The target is the S4 RNA-binding domain of tyrosine--tRNA ligase from Limosilactobacillus reuteri.

Target sequence: ENIIIWLTDNGIEPSRRQARQDVSSGAIRINGEKVDDVDAEIDPQAHFAGKFVIVRKGKKHYYLARVK

Starting nanobody, numbered sequentially along the chain: EVQLVESGGGVVQPGGSLRLSCAASGFTSSIGIMYWYRQAAGIERELIASIDYDGDAGYVDSVKGRFTISRDNSENTMYLQMNSLRAEDTGLYYCAKVDFSGRVYKLVEEVYQYWGQGTLVTVSS

Predicted structure:
Amino acid sequence: ENIIIWLTDNGIEPSRRQARQDVSSGAIRINGEKVDDVDAEIDPQAHFAGKFVIVRKGKKHYYLARVK
Amino acid sequence: EVQLVESGGGVVQPGGSLRLSCAASGFTSSIGIMYWYRQAAGIERELIASIDYDGDAGYVDSVKGRFTISRDNSENTMYLQMNSLRAEDTGLYYCAKVDFSGRVYKLVEEVYQYWGQGTLVTVSS
Repeated sequence: ENIIIWLTDNGIEPSRRQARQDVSSGAIRINGEKVDDVDAEIDPQAHFAGKFVIVRKGKKHYYLARVK
Repeated sequence: EVQLVESGGGVVQPGGSLRLSCAASGFTSSIGIMYWYRQAAGIERELIASIDYDGDAGYVDSVKGRFTISRDNSENTMYLQMNSLRAEDTGLYYCAKVDFSGRVYKLVEEVYQYWGQGTLVTVSS
């Protein structure tokens, strides 16, 4: 799933516009890896056997997303 | 009081090995997710390995096959076995842990990530 849609649907970003801005500016890390390509796809299988995704938004905000 | 204390850093020659430890104390639960990060001079901290309570581990490509993360839940301690060390592995190695609410029905929650003070690894001939 596209990173912008994923961040917004999970409530980590308040809107697709804000999500796009935050990704393109380099403020988003997924499982510790910076993701700055707005066309990127989420790959939850890289860590934790696909059970969790950890998102850093900016320098201080962390989110735990459980994968169904 | 919540603490993460790293140990085991030192000076080693290329090709050598070190084992890092991170002792966690003061947490209300041992079920959190733990990480190793490293920071070379002039660079942001980078994630290198992760492990959850069940022992499921992940690695970045640059350490895969050389480093092994593990944890001892009874001692609330995480380890990083570093083999075949290279000069580019030199840096300050940080332990990190995510503390979360433990609410199993909540799919997304904001969490806090705790950091240790770091232990220095120098790979030099």

All structures and outcomes described here are computed predictions, not experimental measurements.

Problem: The first mutant carries I31L, Y53L, G58A and G102D. In CDR2, Gly58 grazes target Ala46 and His47; the other three make no steady contact. Does this set raise predicted affinity?

Solution: No, predicted affinity is about unchanged, so the starting nanobody remains the template, the best design so far. Ala58 rests against target Phe48 and Ala49, while the other new residues stay unengaged.

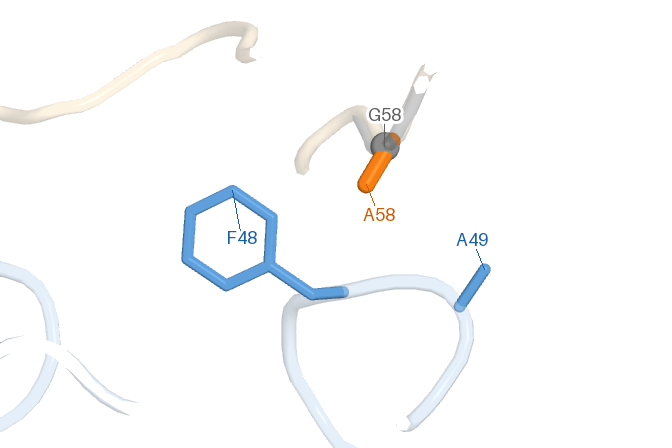
G58A beside target Phe48 and Ala49, with the old binder laid onto the new pose (old residue gray, new orange, target blue). The close-ups each come from a single predicted structure, whose polar contacts are dashed; a bond that most other predictions lack is treated as absent in the text.

Problem: Binder Ser50 hydrogen-bonds to target His47 and touches Phe48. Does S50M render the binder less effective?

Solution: No, it is predicted to be about equally effective, and the template stands. Met50 keeps the contact with target Phe48 but loses the hydrogen bond, which seems dispensable.

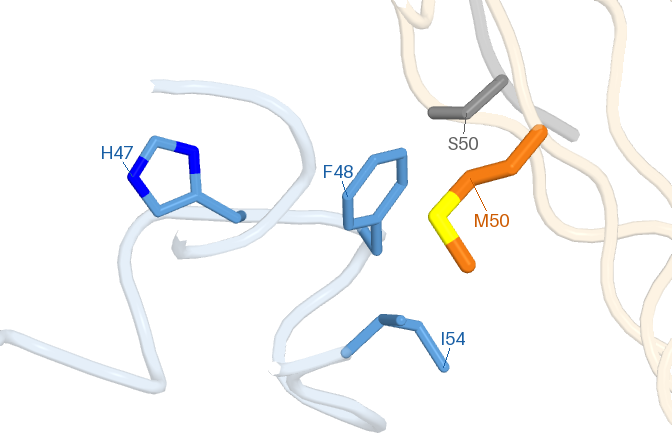
S50M with target His47, Phe48 and Ile54.

Problem: Binder Asp56 pairs with target Lys51 and touches Phe48 and Ala49. In CDR3, Lys106 grazes target Arg66, Leu107 bonds to that arginine's backbone, and Glu110 meets target His61 and Tyr63. Is the D56M, K106A, L107F, E110Q mutant an improvement?

Solution: No, its predicted binding is on par, and it is set aside. Phe107 reaches target Lys68 while Met56 forfeits the salt bridge, so gain and loss may cancel.

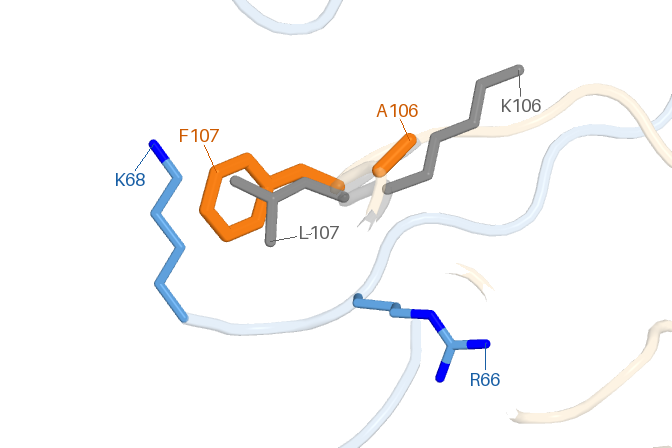
L107F and K106A with target Arg66 and Lys68.

Problem: Binder Ser50 and Asp52 both touch target Phe48, and bond to its His47 and Lys51 respectively. In CDR3, Phe100 lies against target Leu64, and Gln113 against target Tyr62. Are S50V, D52F, F100D and Q113L together bad news for binding?

Solution: No, the prediction is neutral, and the template stays. Val50 and Phe52 meet the target's own Phe52, and Leu113 adds target Ile54. Losing the salt bridge and Phe100's packing may offset these gains.

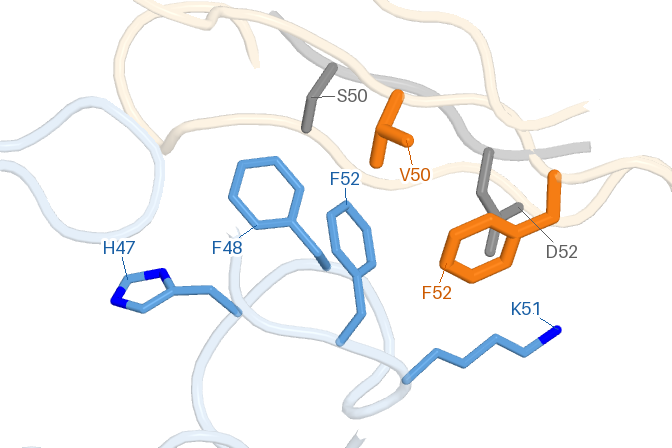
D52F and S50V with target His47, Phe48, Lys51 and Phe52.

Problem: Binder Gln113 leans on target Tyr62. Will the target be bound less tightly after Q113M alone?

Solution: No, it is predicted to be bound far more tightly, and this mutant becomes the template. Met113 spans target Ile54 and Tyr62. Its flexible, nonpolar side chain probably fits this hydrophobic patch better than a polar amide does.

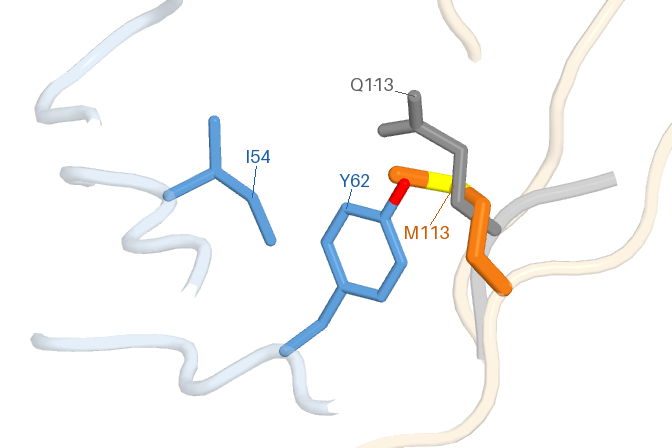
Q113M with target Ile54 and Tyr62.

Problem: Binder Asp52 now contacts target Lys51 and Phe52, and Phe100 touches target Phe52 and Leu64. Binder Leu107 and Glu109 pair through the backbone with target Arg66 and Leu64. Do D52Q, F100Y, L107W and E109L reduce the binder's hold?

Solution: Yes, the modelled hold is reduced, and the mutations are dropped. Trp107 reaches target Lys68, but Gln52 loses a salt bridge and Tyr100 has no steady contact. Either loss could contribute, though neither is tested alone.

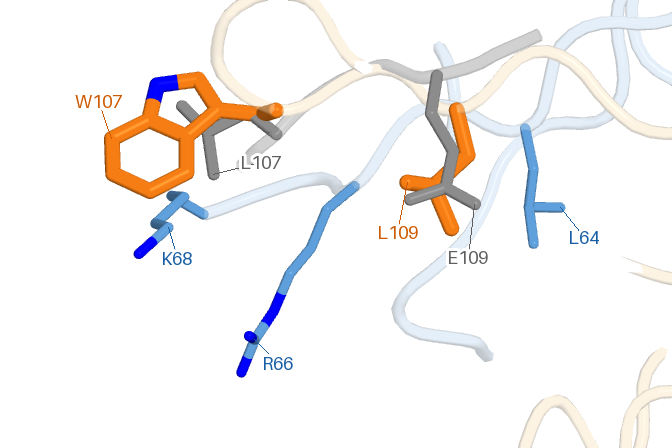
L107W and E109L with target Leu64, Arg66 and Lys68.

Problem: Binder Asp52 pairs with target Lys51, while Tyr105 has no steady partner. Binder Glu109 bonds to target Leu64, and Glu110 meets target His61 and Tyr63. Do D52Y, Y105R, E109Y and E110R bring a gain in affinity?

Solution: Yes, predicted affinity improves, and all four enter the template. Tyr52 packs against target Lys51 and Phe52 and hydrogen-bonds to their backbone. Arg105 bonds to the backbone of target Asp9 and touches Asn10 and Gly11. Tyr109 adds target Phe52, and Arg110 retains target Tyr63. The broader contact plausibly helps, but this mutant alone cannot divide the credit.

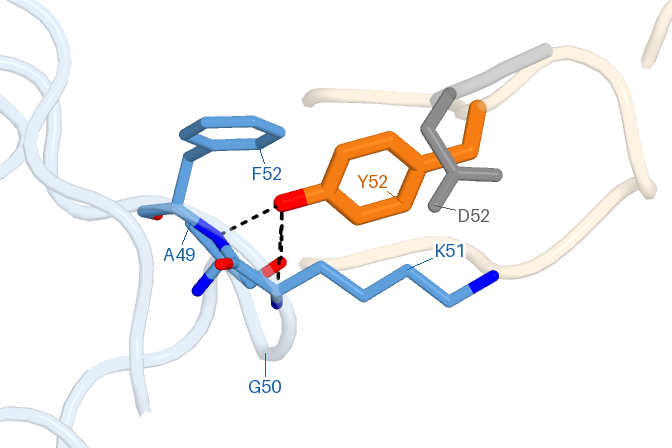
D52Y with target Ala49, Gly50, Lys51 and Phe52.

Problem: Binder Met113 covers target Ile54 and Tyr62. Does M113I make the binder less effective?

Solution: Yes, it is predicted to be far less effective, so methionine stays. Ile113 touches the same two residues, so its partners do not explain the drop. Its shorter, beta-branched shape may fit the patch poorly.

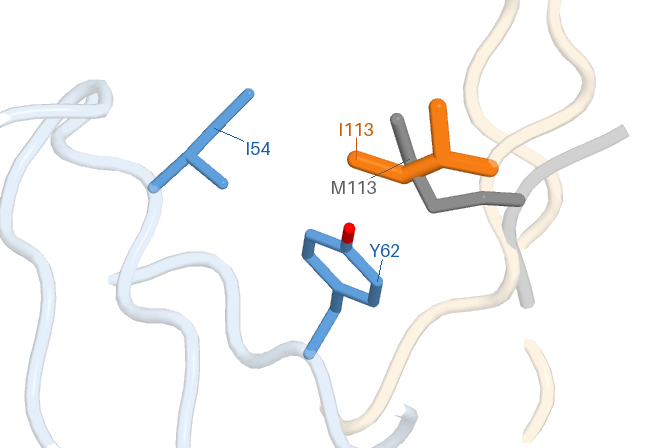
M113I with target Ile54 and Tyr62.

Problem: Binder Tyr109 lies against target Phe52 and shares a backbone hydrogen bond with target Leu64. Is the Y109E reversion an improvement over the template?

Solution: No, it is a large step backward in predicted binding, and tyrosine is kept. Glu109 preserves the backbone bond but loses the packing. This suggests that an aromatic ring suits these nonpolar surroundings much better than a carboxylate.

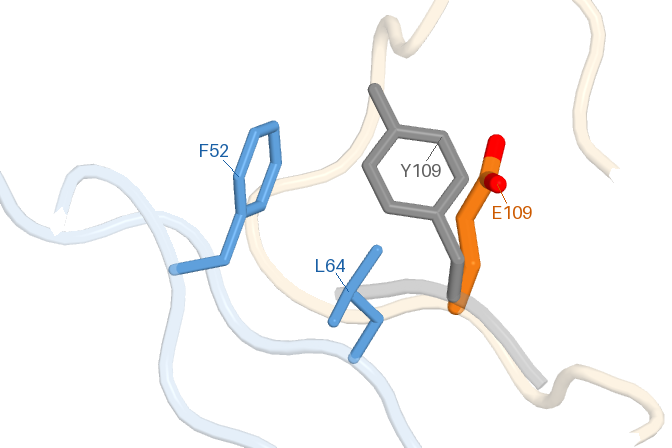
Y109E with target Phe52 and Leu64.

Problem: In CDR2, Ala57 has no steady contact and Gly58 only brushes target Phe48. Are A57F and G58M bad news for binding?

Solution: Yes, predicted binding suffers, and neither is kept. Met58 meets target Phe48 and Lys51, and Phe57 skims that lysine. Binder Leu47 and Ser50, however, lose target Phe48, so the added bulk may displace existing packing.

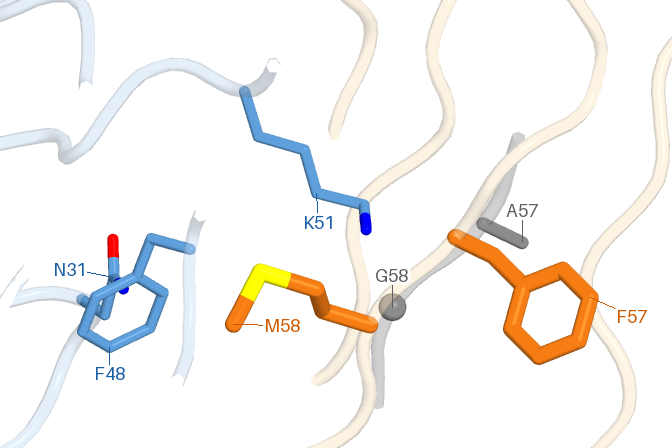
G58M and A57F with target Asn31, Phe48 and Lys51.

Problem: Binder Val108 nestles among target Asn10, Ile12 and Ala65. Binder Val111 touches target Tyr62 and Leu64 and pairs with the backbone of Tyr62. Will the target be bound less tightly after V108L and V111W?

Solution: Yes, predicted binding is far weaker, and both valines stay. The mutant cannot be placed reliably on the target, so its contacts are unknown. Larger side chains may disrupt the close backbone pairing, but either mutation could be responsible.

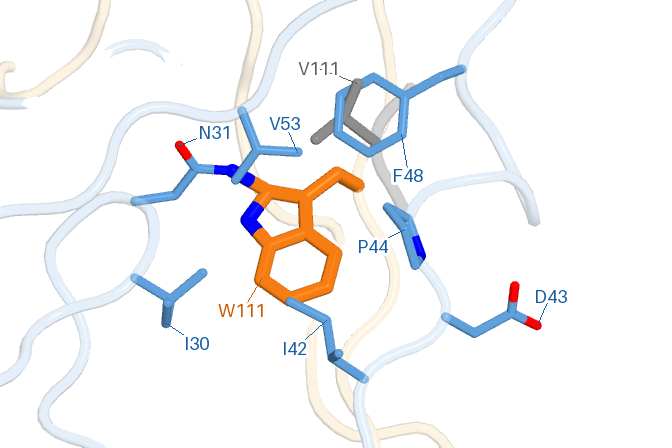
V111W, with the old binder laid onto the new pose and target residues including Ile30, Asn31, Phe48 and Val53.

Problem: Binder Arg110 rests on target Tyr63. Does the R110E reversion loosen the binder's hold?

Solution: Yes, the computed hold is reduced, so arginine remains. Glu110 still touches target Tyr63, while binder Arg105 loses its bond to target Asp9. A negative charge may be unwelcome here, though the direct contact does not show why.

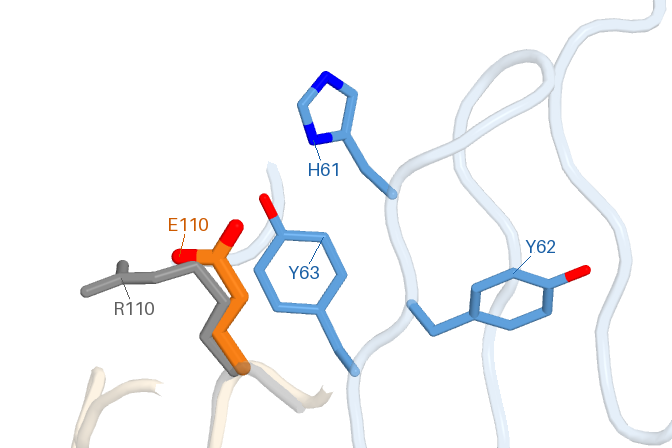
R110E with target His61, Tyr62 and Tyr63.

Problem: Binder Tyr52 engages target Lys51 and Phe52, Arg105 meets target Asp9 through Gly11, and Leu107 lies against target Arg66 and Lys68. Binder Gly102 has no steady contact. Do Y52E, G102K, R105G and L107G increase affinity?

Solution: No, they reduce predicted affinity and are discarded. Glu52 forms salt bridges with target Lys51 and Arg66, but Gly105 hardly reaches the target and Gly107 keeps only its backbone bond. The new charge pairs apparently cannot make up for the other changes.

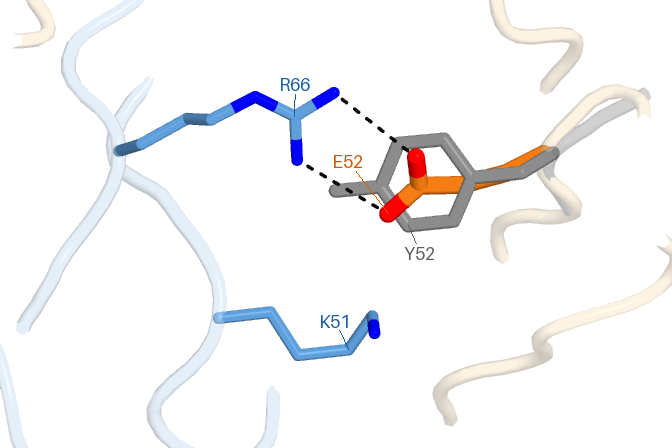
Y52E with target Lys51 and Arg66, the old binder laid onto the new pose.

Problem: Binder Asp56 forms a salt bridge with target Lys51, and binder Gly102 lacks a steady partner. Do D56S and G102E render the binder less effective?

Solution: No, it is predicted to be slightly more effective, and both join the template. Ser56 hydrogen-bonds to target Lys51, while Glu102 remains unengaged. The contacts offer no clear reason for the small gain.

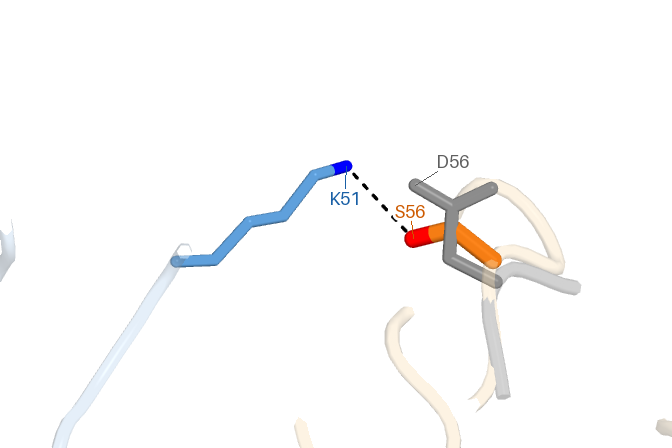
D56S with target Lys51.

Problem: Binder Lys106, in CDR3, makes no lasting target contact. Is K106D an improvement over the template?

Solution: No, predicted binding is on par, and lysine stays. Asp106 also lacks a steady partner, which probably explains why reversing the charge matters so little.

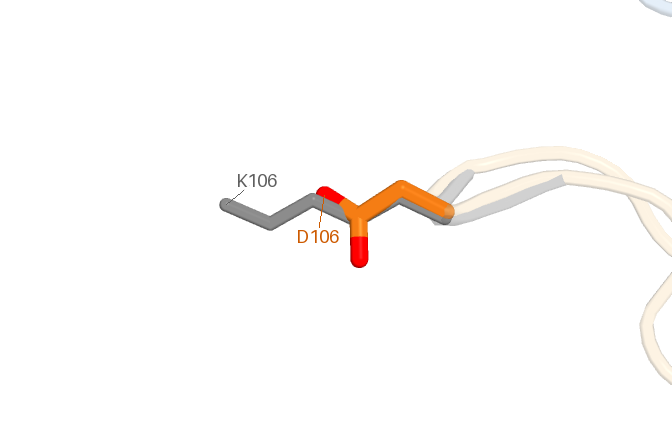
K106D, with no target residue close enough to draw.

Problem: Binder Tyr52 sits against target Lys51 and Phe52, and Leu107 against target Arg66 and Lys68. Do Y52T and L107G spell trouble for binding?

Solution: No, the predicted effect is neutral, and the template is unchanged. Thr52 touches target Ala49 instead, and Gly107 retains the backbone bond to target Arg66. Neither larger side chain appears essential, although a new hydrogen bond from binder Ser50 to target Ala49 may compensate.

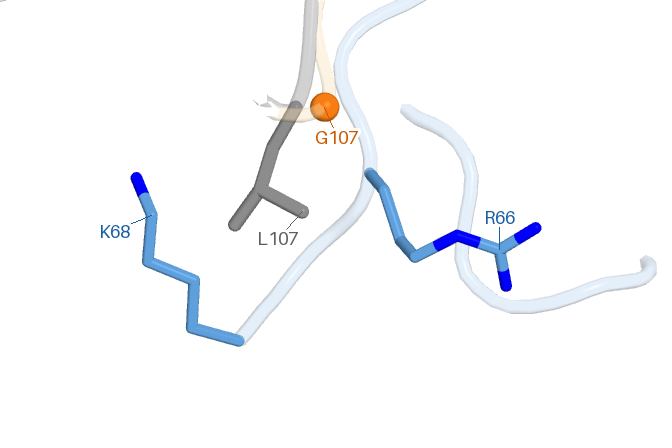
L107G with target Arg66 and Lys68.

Problem: Binder Arg110 lies along target Tyr63. Will the target be bound less tightly after R110L?

Solution: No, it is expected to be bound about as tightly, and the template stands. Leu110 also touches target Tyr63. Since leucine serves where glutamate falls short, avoiding a negative charge seems more important than supplying a positive one.

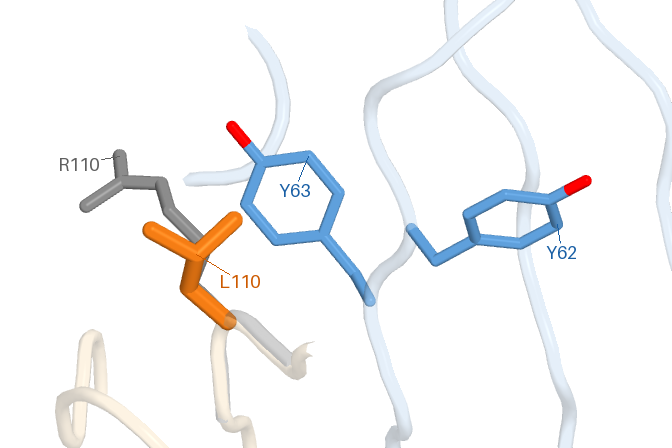
R110L with target Tyr62 and Tyr63.

The best design overall carries D52Y, D56S, G102E, Y105R, E109Y, E110R and Q113M. It has a confidently modelled interface and is predicted to bind far better than the starting nanobody.

Final sequence: EVQLVESGGGVVQPGGSLRLSCAASGFTSSIGIMYWYRQAAGIERELIASIYYDGSAGYVDSVKGRFTISRDNSENTMYLQMNSLRAEDTGLYYCAKVDFSERVRKLVYRVYMYWGQGTLVTVSS

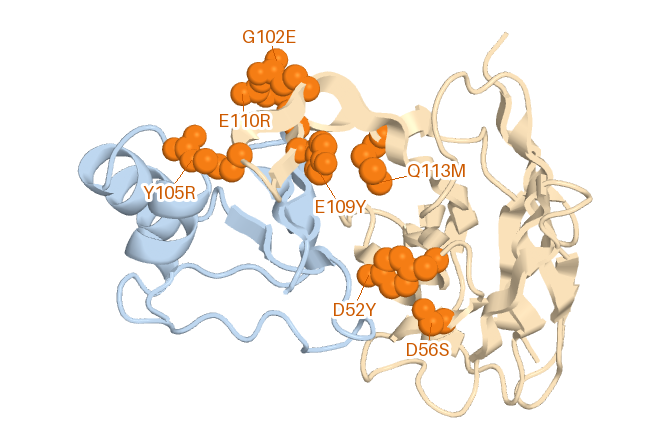
The final complex, with the target pale blue, the binder pale orange and side chains that differ from the start as orange spheres.

The predictions favor a CDR3 whose residues 107, 109 and 111 pair backbone to backbone with target Arg66, Leu64 and Tyr62. The clearest side-chain preferences are methionine at binder position 113, over target Ile54 and Tyr62, and tyrosine at 109, near target Phe52, although that ring contact does not persist in the final model. Valines suit binder positions 108 and 111, and either arginine or leucine suits 110. CDR2 covers target Phe48, Lys51 and Phe52 and is more forgiving, accepting several side chains at binder positions 50 and 52.

On the binder, the predictions disfavor isoleucine at 113, glutamate at 109 or 110, and enlarging 108 and 111 together or 57 and 58 together. Well-fitted packing along the target's strands appears to count for more than extra bulk or extra salt bridges.